Designing a minibinder against ribosomal protein uL22c

The target is large ribosomal subunit protein uL22c from Huperzioideae.

Target sequence: MKIGNDSNKEVKIFVKNIHMSAYKLRRVVNQIRGHSYGEAVMILEFMPYRACYPVLKLVSNAAENANHKMGLRKADLFVSEVKVDAGSFAKRLRLRAQGRNYPIHKPTCHITIILKKKSVYKEEL

Starting binder sequence: DISEEEYEELFEKMLKLRKKHPKIMKKVFKELKPELKELDEDEEILSEEEYFEKLRKIKVKHLKKFLKEVEEEEEEENQ

This is the structural model for those sequences.
């Protein structure tokens, strides 16, 4: 009998310094968390937000890495985790005390995407 | 041609209806993909504004098509 650790396959991609607010990116990633790769792509392709574009590229890149690194078919993948962490905006909270003069065009964030192989039973929704 | 609020409303309607109409969703998505691929081939020569403007038009066009086909199918179900 095979111990399941060999089949616990995932691909993790982390990207730093995306020049968008974490709020806008979280709105996008919340729509795809838990969906199959194919469904996530469909949702992202119709999404009205510019923030979907980097997310779509990252999800696609993660699926390619899963295919190359582990030989997994993209149809067998689902979005297990997607999280967005605020970058330099969070570290500049003291500067916001200057109020209306604070420029907002500087926020950055980081995205983590984890794709996993679907198990034998269905996880669709 | 439409406002961002109107676009968001169309998208939210699609999110609610897509599971009930998977055949229509699949059909519209198959039509969307080649237009997106053609746009991506031009990405290097378009300004950022031109790219996102074209992208928005393609998305809205197919989103409206999905909703129109859903309305037609639901009218048939009600007859």
């Amino acid at each position: 009998m095979k111990i399941g650790n060999d089949s616990n396959k995932e691909v993790k991609i982390f990207v730093k310094n995306i020049h968008m607010s974490a709020y806008k990116l979280r709105r996008v990633v919340n729509q795809i968390r838990g969906h199959s790769y194919g469904e996530a792509v469909m949702i992202l392709e119709f999404m009205p937000y510019r923030a979907c574009y980097p997310v779509l590229k990252l999800v696609s890149n993660a699926a390619e890495n899963a295919n190359h690194k582990m030989g997994l078919r993209k149809a067998d993948l689902f979005v297990s985790e997607v999280k967005v962490d605020a970058g330099s905006f969070a570290k500049r909270l003291r500067l916001r005390a200057q109020g209306r003069n604070y420029p907002i065009h500087k926020p950055t964030c980081h995205i983590t995407i984890i794709l996993k192989k679907k198990s034998v039973y269905k996880e669709e929704l | 041609d439409i406002s961002e609020e109107e676009y968001e409303e169309l998208f939210e309607k699609m999110l609610k209806l897509r599971k009930k109409h998977p055949k229509i969703m699949k059909k519209v998505f198959k039509e969307l993909k080649p237009e997106l691929k053609e746009l991506d081939e031009d990405e290097e020569i378009l300004s950022e504004e031109e790219y996102f403007e074209k992208l928005r038009k393609i998305k809205v066009k197919h989103l409206k098509k999905f909703l129109k086909e859903v309305e037609e199918e639901e009218e048939e179900e009600n007859q």

None of these binders has been made or assayed, so every structure and outcome is a computed prediction.

Round 1 applies M14V and R18Y to the starting binder, the first incumbent. Binder M14 rests against target F46, while R18 touches target I43 and forms a salt bridge with target E39. The variant is predicted to lower affinity and is set aside. V14 keeps no lasting contact, and Y18 trades the arginine's interactions for packing against target M42. Valine is probably too short to reach F46, but the cost cannot be divided between the two mutations.

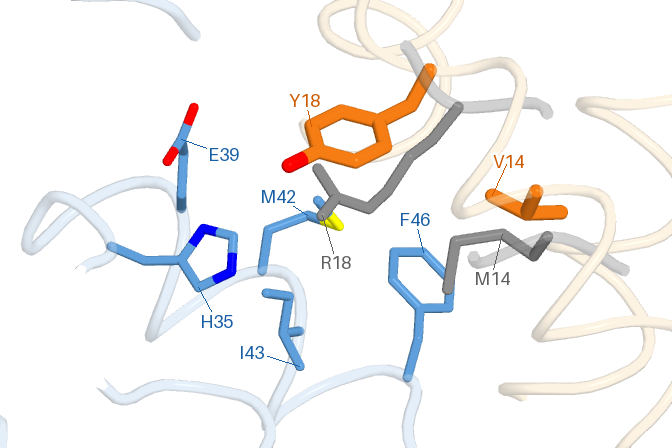
R18Y and M14V near target E39, M42, I43 and F46, with old side chains in gray, new ones in orange and target residues in blue. Each close-up shows one of several predicted models, with close polar atoms joined by dashes; the discussion ignores those that don't recur across predictions.

Round 2 introduces K13Q and F29Y. Binder K13 has no steady partner on the target, and F29 lies against target M42 and E45. The computed reading is a probable gain in affinity, and the variant becomes the incumbent. Y29 retains both contacts, reaches target F46 and hydrogen-bonds to E45, although binder H62 loses its packing against F46. Since Q13 stays out of the interface, the likelier contributor is the tyrosine, which keeps the aromatic ring and offers a hydroxyl to an acidic neighbor.

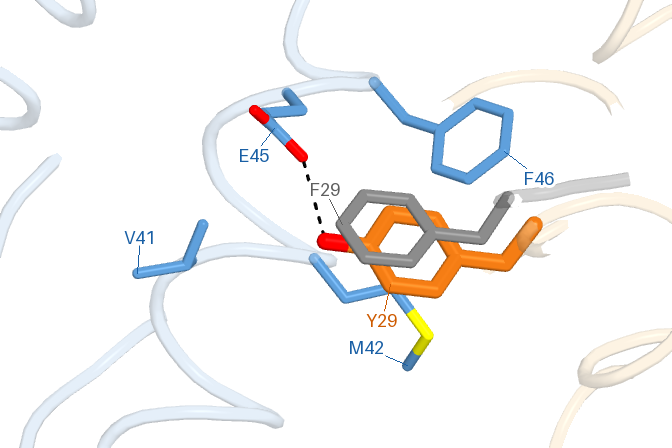
F29Y beside target V41, M42, E45 and F46.

Round 3 tries R18E and E48D. Binder R18 pairs with target E39, and binder E48 only grazes target R50. Under these mutations, the interface is expected to become weaker, so the incumbent stays. E18 puts a negative charge beside E39, and D48 has no stable contact. Target E45 also loses its hydrogen bond with binder Y29 and its packing with binder L36. Turning an attraction into a repulsion is a plausible cause.

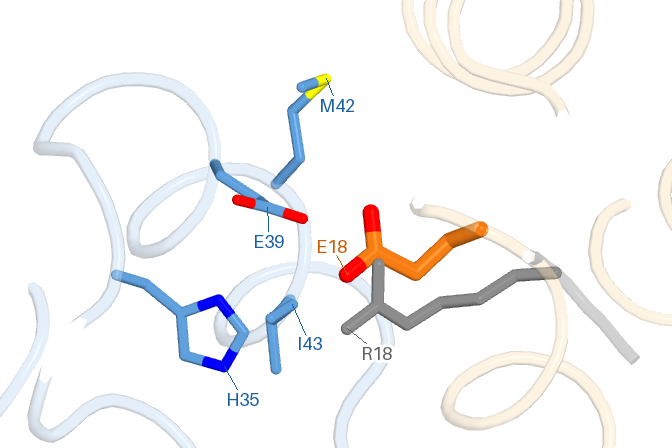
R18E with target H35, E39, M42 and I43.

Round 4 combines M25V with the reversion Y29F. Both binder residues lie against target M42 and F46, and Y29 also touches and hydrogen-bonds to target E45. Once these mutations are made, the modelled interaction is severely undermined, and neither is kept. Both positions lose F46, the bond to E45 disappears, and binder Y7 no longer bonds to the F46 backbone. The size of the loss may reflect several supports around one target residue failing together.

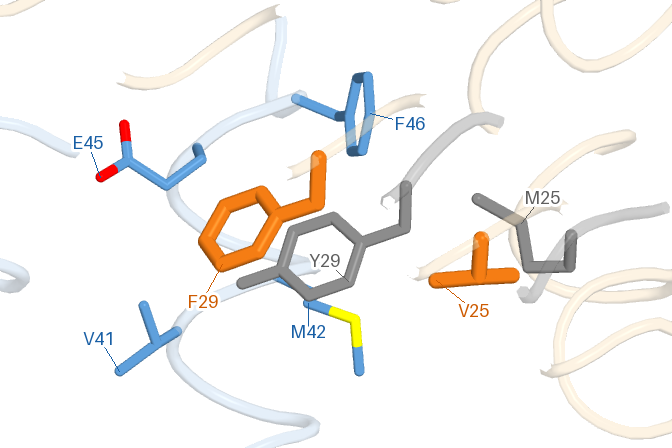
Y29F and M25V near target M42, E45 and F46.

Round 5 makes Y7T and Y29L. Binder Y7 touches target P48 and hydrogen-bonds to the backbone of target F46, while Y29 spans target M42, E45 and F46. The variant is classed as affinity-lowering in the prediction and is dropped. T7 keeps only the P48 contact, and L29 keeps M42 and F46 but loses E45. Binder K59 gains contacts with target P48 and the L44 backbone, apparently without compensating. Leucine cannot replace tyrosine's hydrogen bond to E45, which may account for part of the loss.

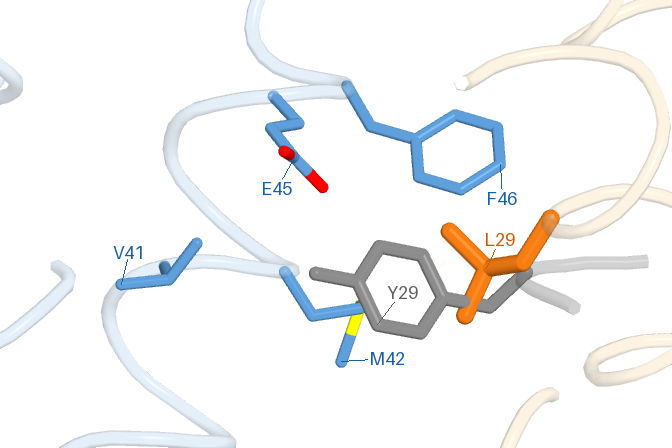
Y29L alongside target V41, M42, E45 and F46.

Round 6 pairs E4M with R18Y. Binder E4 makes no regular contact, and R18 holds its salt bridge to target E39. The prediction points to a probable gain in affinity, and both mutations enter the incumbent. M4 brushes target P48, while Y18 hydrogen-bonds to E39 and leans on target M42. Tyrosine seems able to serve the acidic and nonpolar neighbors at once. Because R18Y also appears in round 1, that loss may stem from M14V, this gain may owe something to E4M, or both.

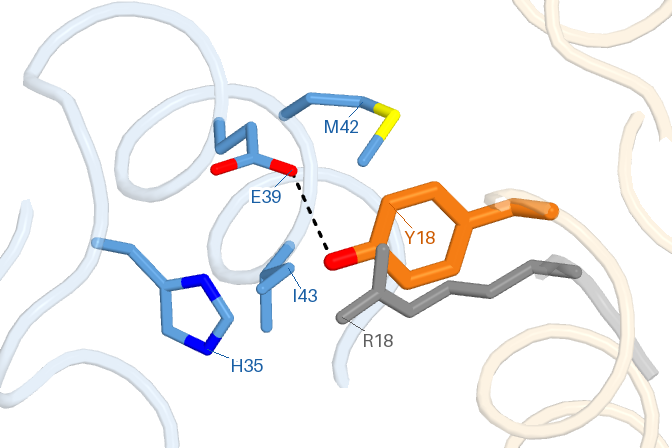
R18Y among target H35, E39, M42 and I43.

Round 7 tests F11N and E49Q. Binder F11 sits among target I43, F46, M47 and P48, whereas binder E49 has no persistent contact. With this pair, the interface is predicted to become much weaker, and the incumbent stands. N11 only skims F46, M47 and P48, Q49 just reaches target R50, and binder Y18 loses its bond to target E39. A small polar amide is probably a poor substitute for a ring that covers a hydrophobic patch.

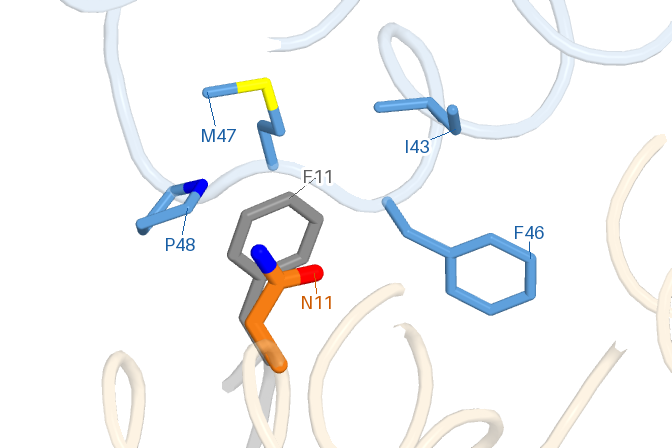
F11N facing target I43, F46, M47 and P48.

Round 8 brings in Y7A and E12Y. In the incumbent, Y7 touches target P48 and bonds to the backbone of target F46 and M47, while E12 has no steady partner. Once both are replaced, the modelled interaction is strengthened, and this variant takes over as incumbent. A7 still touches P48, and Y12 lightly meets target Q31 and Y49. Elsewhere, binder M4 settles against P48, and binder V28 and Y29 pack against F46. Removing a bulky ring may let these residues seat more closely, outweighing the lost hydrogen bonds, though neither mutation is tested alone.

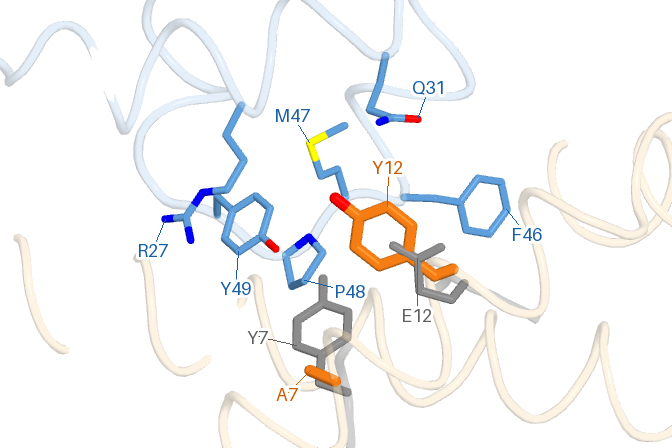
Y7A and E12Y near target Q31, F46, M47, P48 and Y49.

Round 9 examines K33R and D40R. Binder K33 grazes target E45, and D40 makes no sustained contact. The variant is predicted to preserve affinity, and the incumbent is retained. R33 grazes E45 just as lysine does, and R40 finds no partner. Added positive charge seems to offer little where it forms no firm pair.

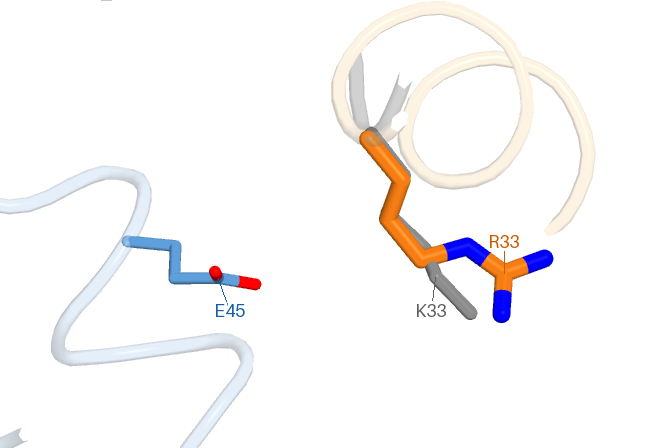
K33R beside target E45.

Round 10 makes L15V and K19L. Binder L15 rests on target I43, and K19 has only glancing contact with target H35 and E39. The computed reading is a probable large loss of affinity, and the pair is discarded. The variant cannot be placed reliably on the target, so there are no new contacts to explain the result. Valine's shorter reach and lower helix propensity are possible factors.

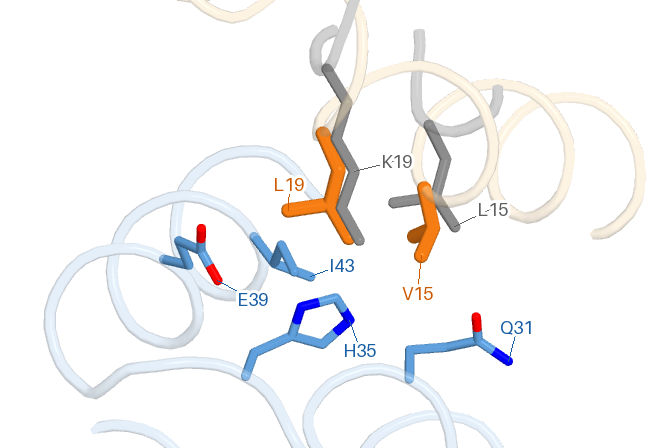
L15V and K19L with target Q31, H35, E39 and I43.

Round 11 tries Y18L and E49Y. Binder Y18 lies against target E39 and M42 and hydrogen-bonds to E39, while binder E49 brushes target R50. Under these mutations, the interface is expected to weaken, so neither is carried forward. L18 touches target I43 instead, and the new Y49 has no stable contact. Binder E43 and Y51 both let go of target Y53, and a backbone bond from binder K59 shifts from target L44 to E45. The result suggests that position 18 benefits from a hydrogen-bond donor for E39, which leucine lacks.

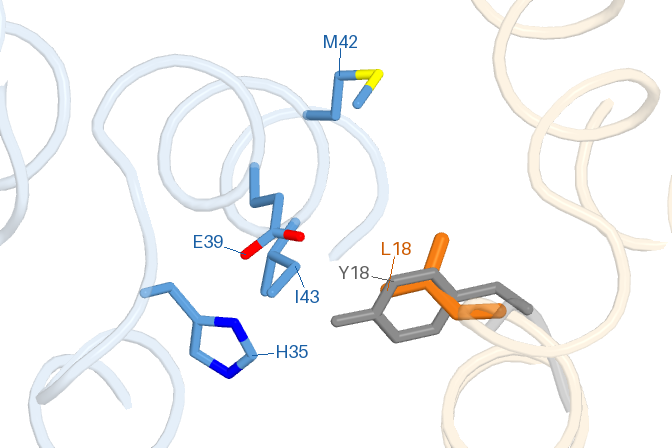
Y18L near target H35, E39, M42 and I43.

Round 12 introduces K59I and L63M. Binder K59 lies along target E45 and F46 and hydrogen-bonds to the backbone of target L44 and M47, and L63 touches F46. With both changed, the predicted interaction is badly undermined, and the incumbent remains. I59 touches only target P48, and M63 has no lasting contact. Binder Y18, V28 and L32 lose interactions too. Lysine's amine can donate hydrogen bonds to backbone carbonyls, so it may act as an anchor that isoleucine cannot supply, although L63M could share the blame.

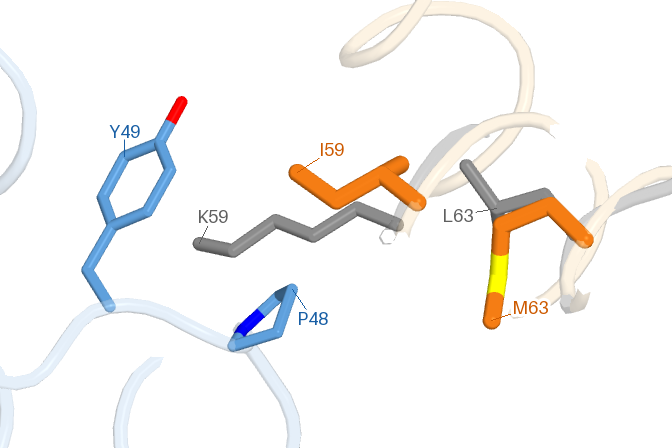
K59I and L63M near target P48 and Y49, with the old binder overlaid on the new pose.

Round 13 combines F52Q and K59M. Binder F52 packs against target R50 and Y53, and K59 bonds to the target backbone at L44 and M47. The variant is predicted to be strongly affinity-lowering and is not kept. Q52 scarcely reaches R50, M59 touches target F46 and P48 without the backbone bonds, and binder E43 and Y51 lose Y53. Methionine approximates lysine's shape but lacks its amine, so the loss probably reflects the missing anchor, the loosened Y53 patch or both.

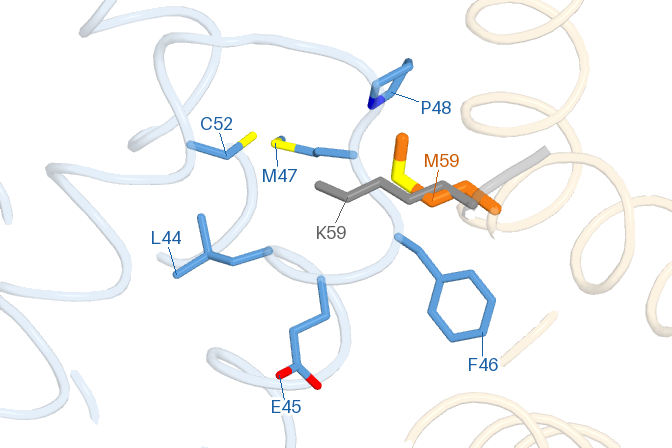
K59M with target L44, E45, F46, M47 and P48.

Round 14 tests M14F and E43W. Binder M14 touches target F46, and binder E43 hydrogen-bonds to target Y53. The prediction suggests no real difference in affinity, so the incumbent stays. F14 reaches target M42 as well as F46, but binder M25 loses F46, and W43 merely skims Y53. The gains and losses may simply cancel.

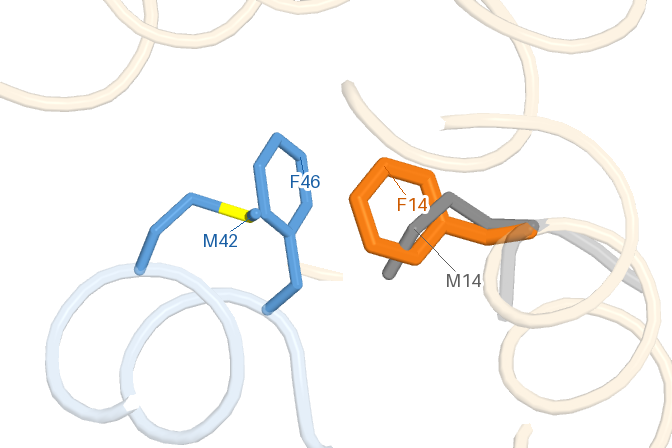
M14F beside target M42 and F46.

Round 15 applies F52I and K59L, again replacing the binder's ring against target R50 and Y53 and its link to the backbone of target L44 and M47. Under this pair, the modelled interface becomes far weaker, and the variant is dropped. I52 has no steady contact, while L59 touches target F46 and P48 without hydrogen bonding. Binder E43 and Y51 again lose Y53, and binder L32 loses target E45. Three nonpolar replacements for K59 now accompany large losses, which implicates its amine, though each comes with a second mutation.

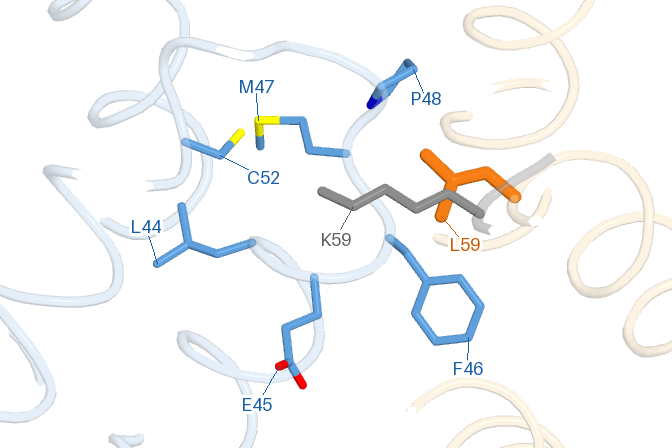
K59L among target L44, E45, F46, M47 and P48.

Round 16 makes F11V and L36F. Binder F11 covers target I43, F46, M47 and P48, and L36 rests on target E45. Once the mutations are made, the computed interaction is undermined, and the incumbent holds. V11 keeps all but P48, and F36 still touches E45. Binder E8, M14 and K19 gain contacts, including a salt bridge from K19 to target E39, but binder M25 and Y29 lose packing. The loss is milder than with asparagine in round 7, consistent with position 11 favoring both nonpolar character and bulk.

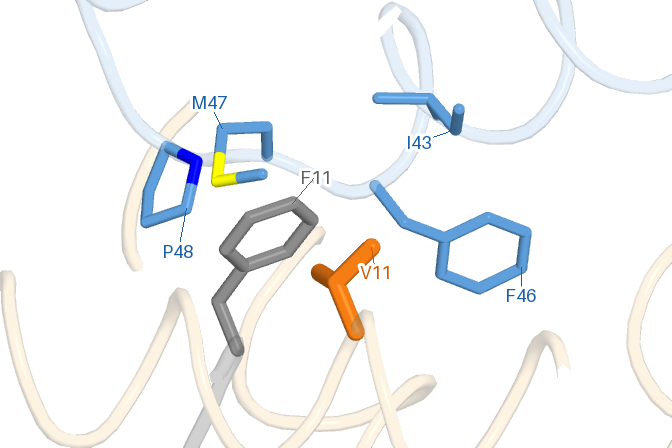
F11V facing target I43, F46, M47 and P48.

Round 17 pairs L36Y with H62V. Binder L36 lies against target E45, and H62 only grazes target F46. The variant is predicted to lower affinity and is set aside. Y36 keeps the E45 contact and adds a hydrogen bond to its backbone, while V62 packs against F46. These added contacts do not explain the loss.

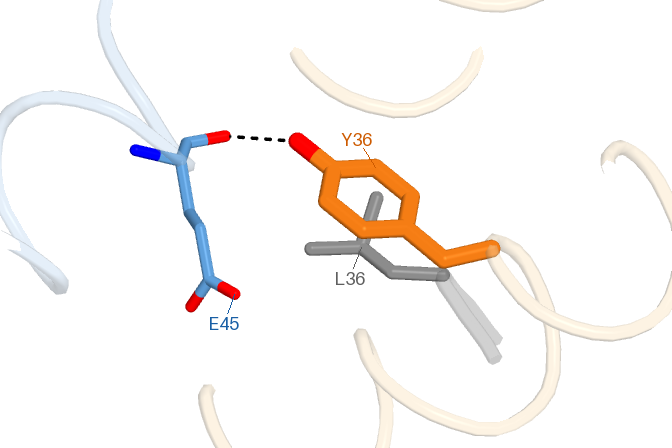
L36Y beside target E45.

The best design is the incumbent from round 8, which carries E4M, Y7A, E12Y, K13Q, R18Y and F29Y. It is predicted to bind far better than the starting binder, and its interface is modelled with confidence.

Final binder sequence: DISMEEAEELFYQMLKLYKKHPKIMKKVYKELKPELKELDEDEEILSEEEYFEKLRKIKVKHLKKFLKEVEEEEEEENQ

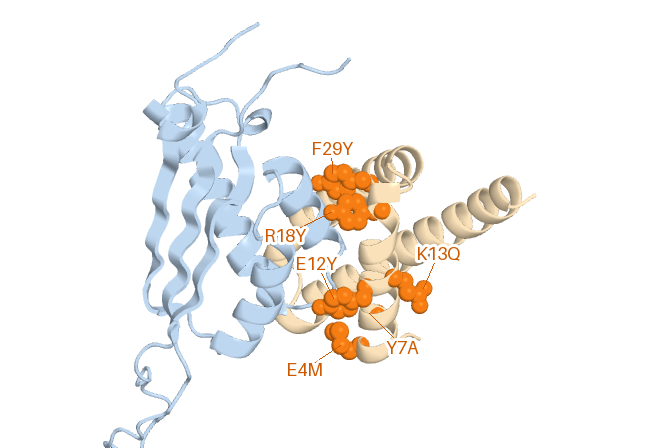
The final complex, with the target in pale blue, the binder in pale orange and side chains that differ from the start as orange spheres.

The predictions favor a binder that surrounds target F46 and its neighbors M42, I43, M47 and P48 with nonpolar side chains. A large ring at binder position 11 appears central, supported by M14, L15, M25, V28, L32 and L63. Beside target P48, binder M4 and a small A7 suffice, without the hydrogen bonds of a tyrosine at position 7.

Around this core, the predictions favor side chains that both pack and donate hydrogen bonds: binder Y18 for target E39, Y29 for target E45, and K59 for the backbone of target L44 and M47. A second patch, at target R50 and Y53, is held by the binder's aromatic Y51 and F52 and acidic E43 and E48.

The changes to avoid, as inferred from paired mutations, are a negative charge facing target E39, a nonpolar replacement for binder K59, leucine in place of Y18 or Y29, and smaller side chains at binder positions 11, 14, 15, 25 and 52. Extra contacts alone do not ensure a predicted gain.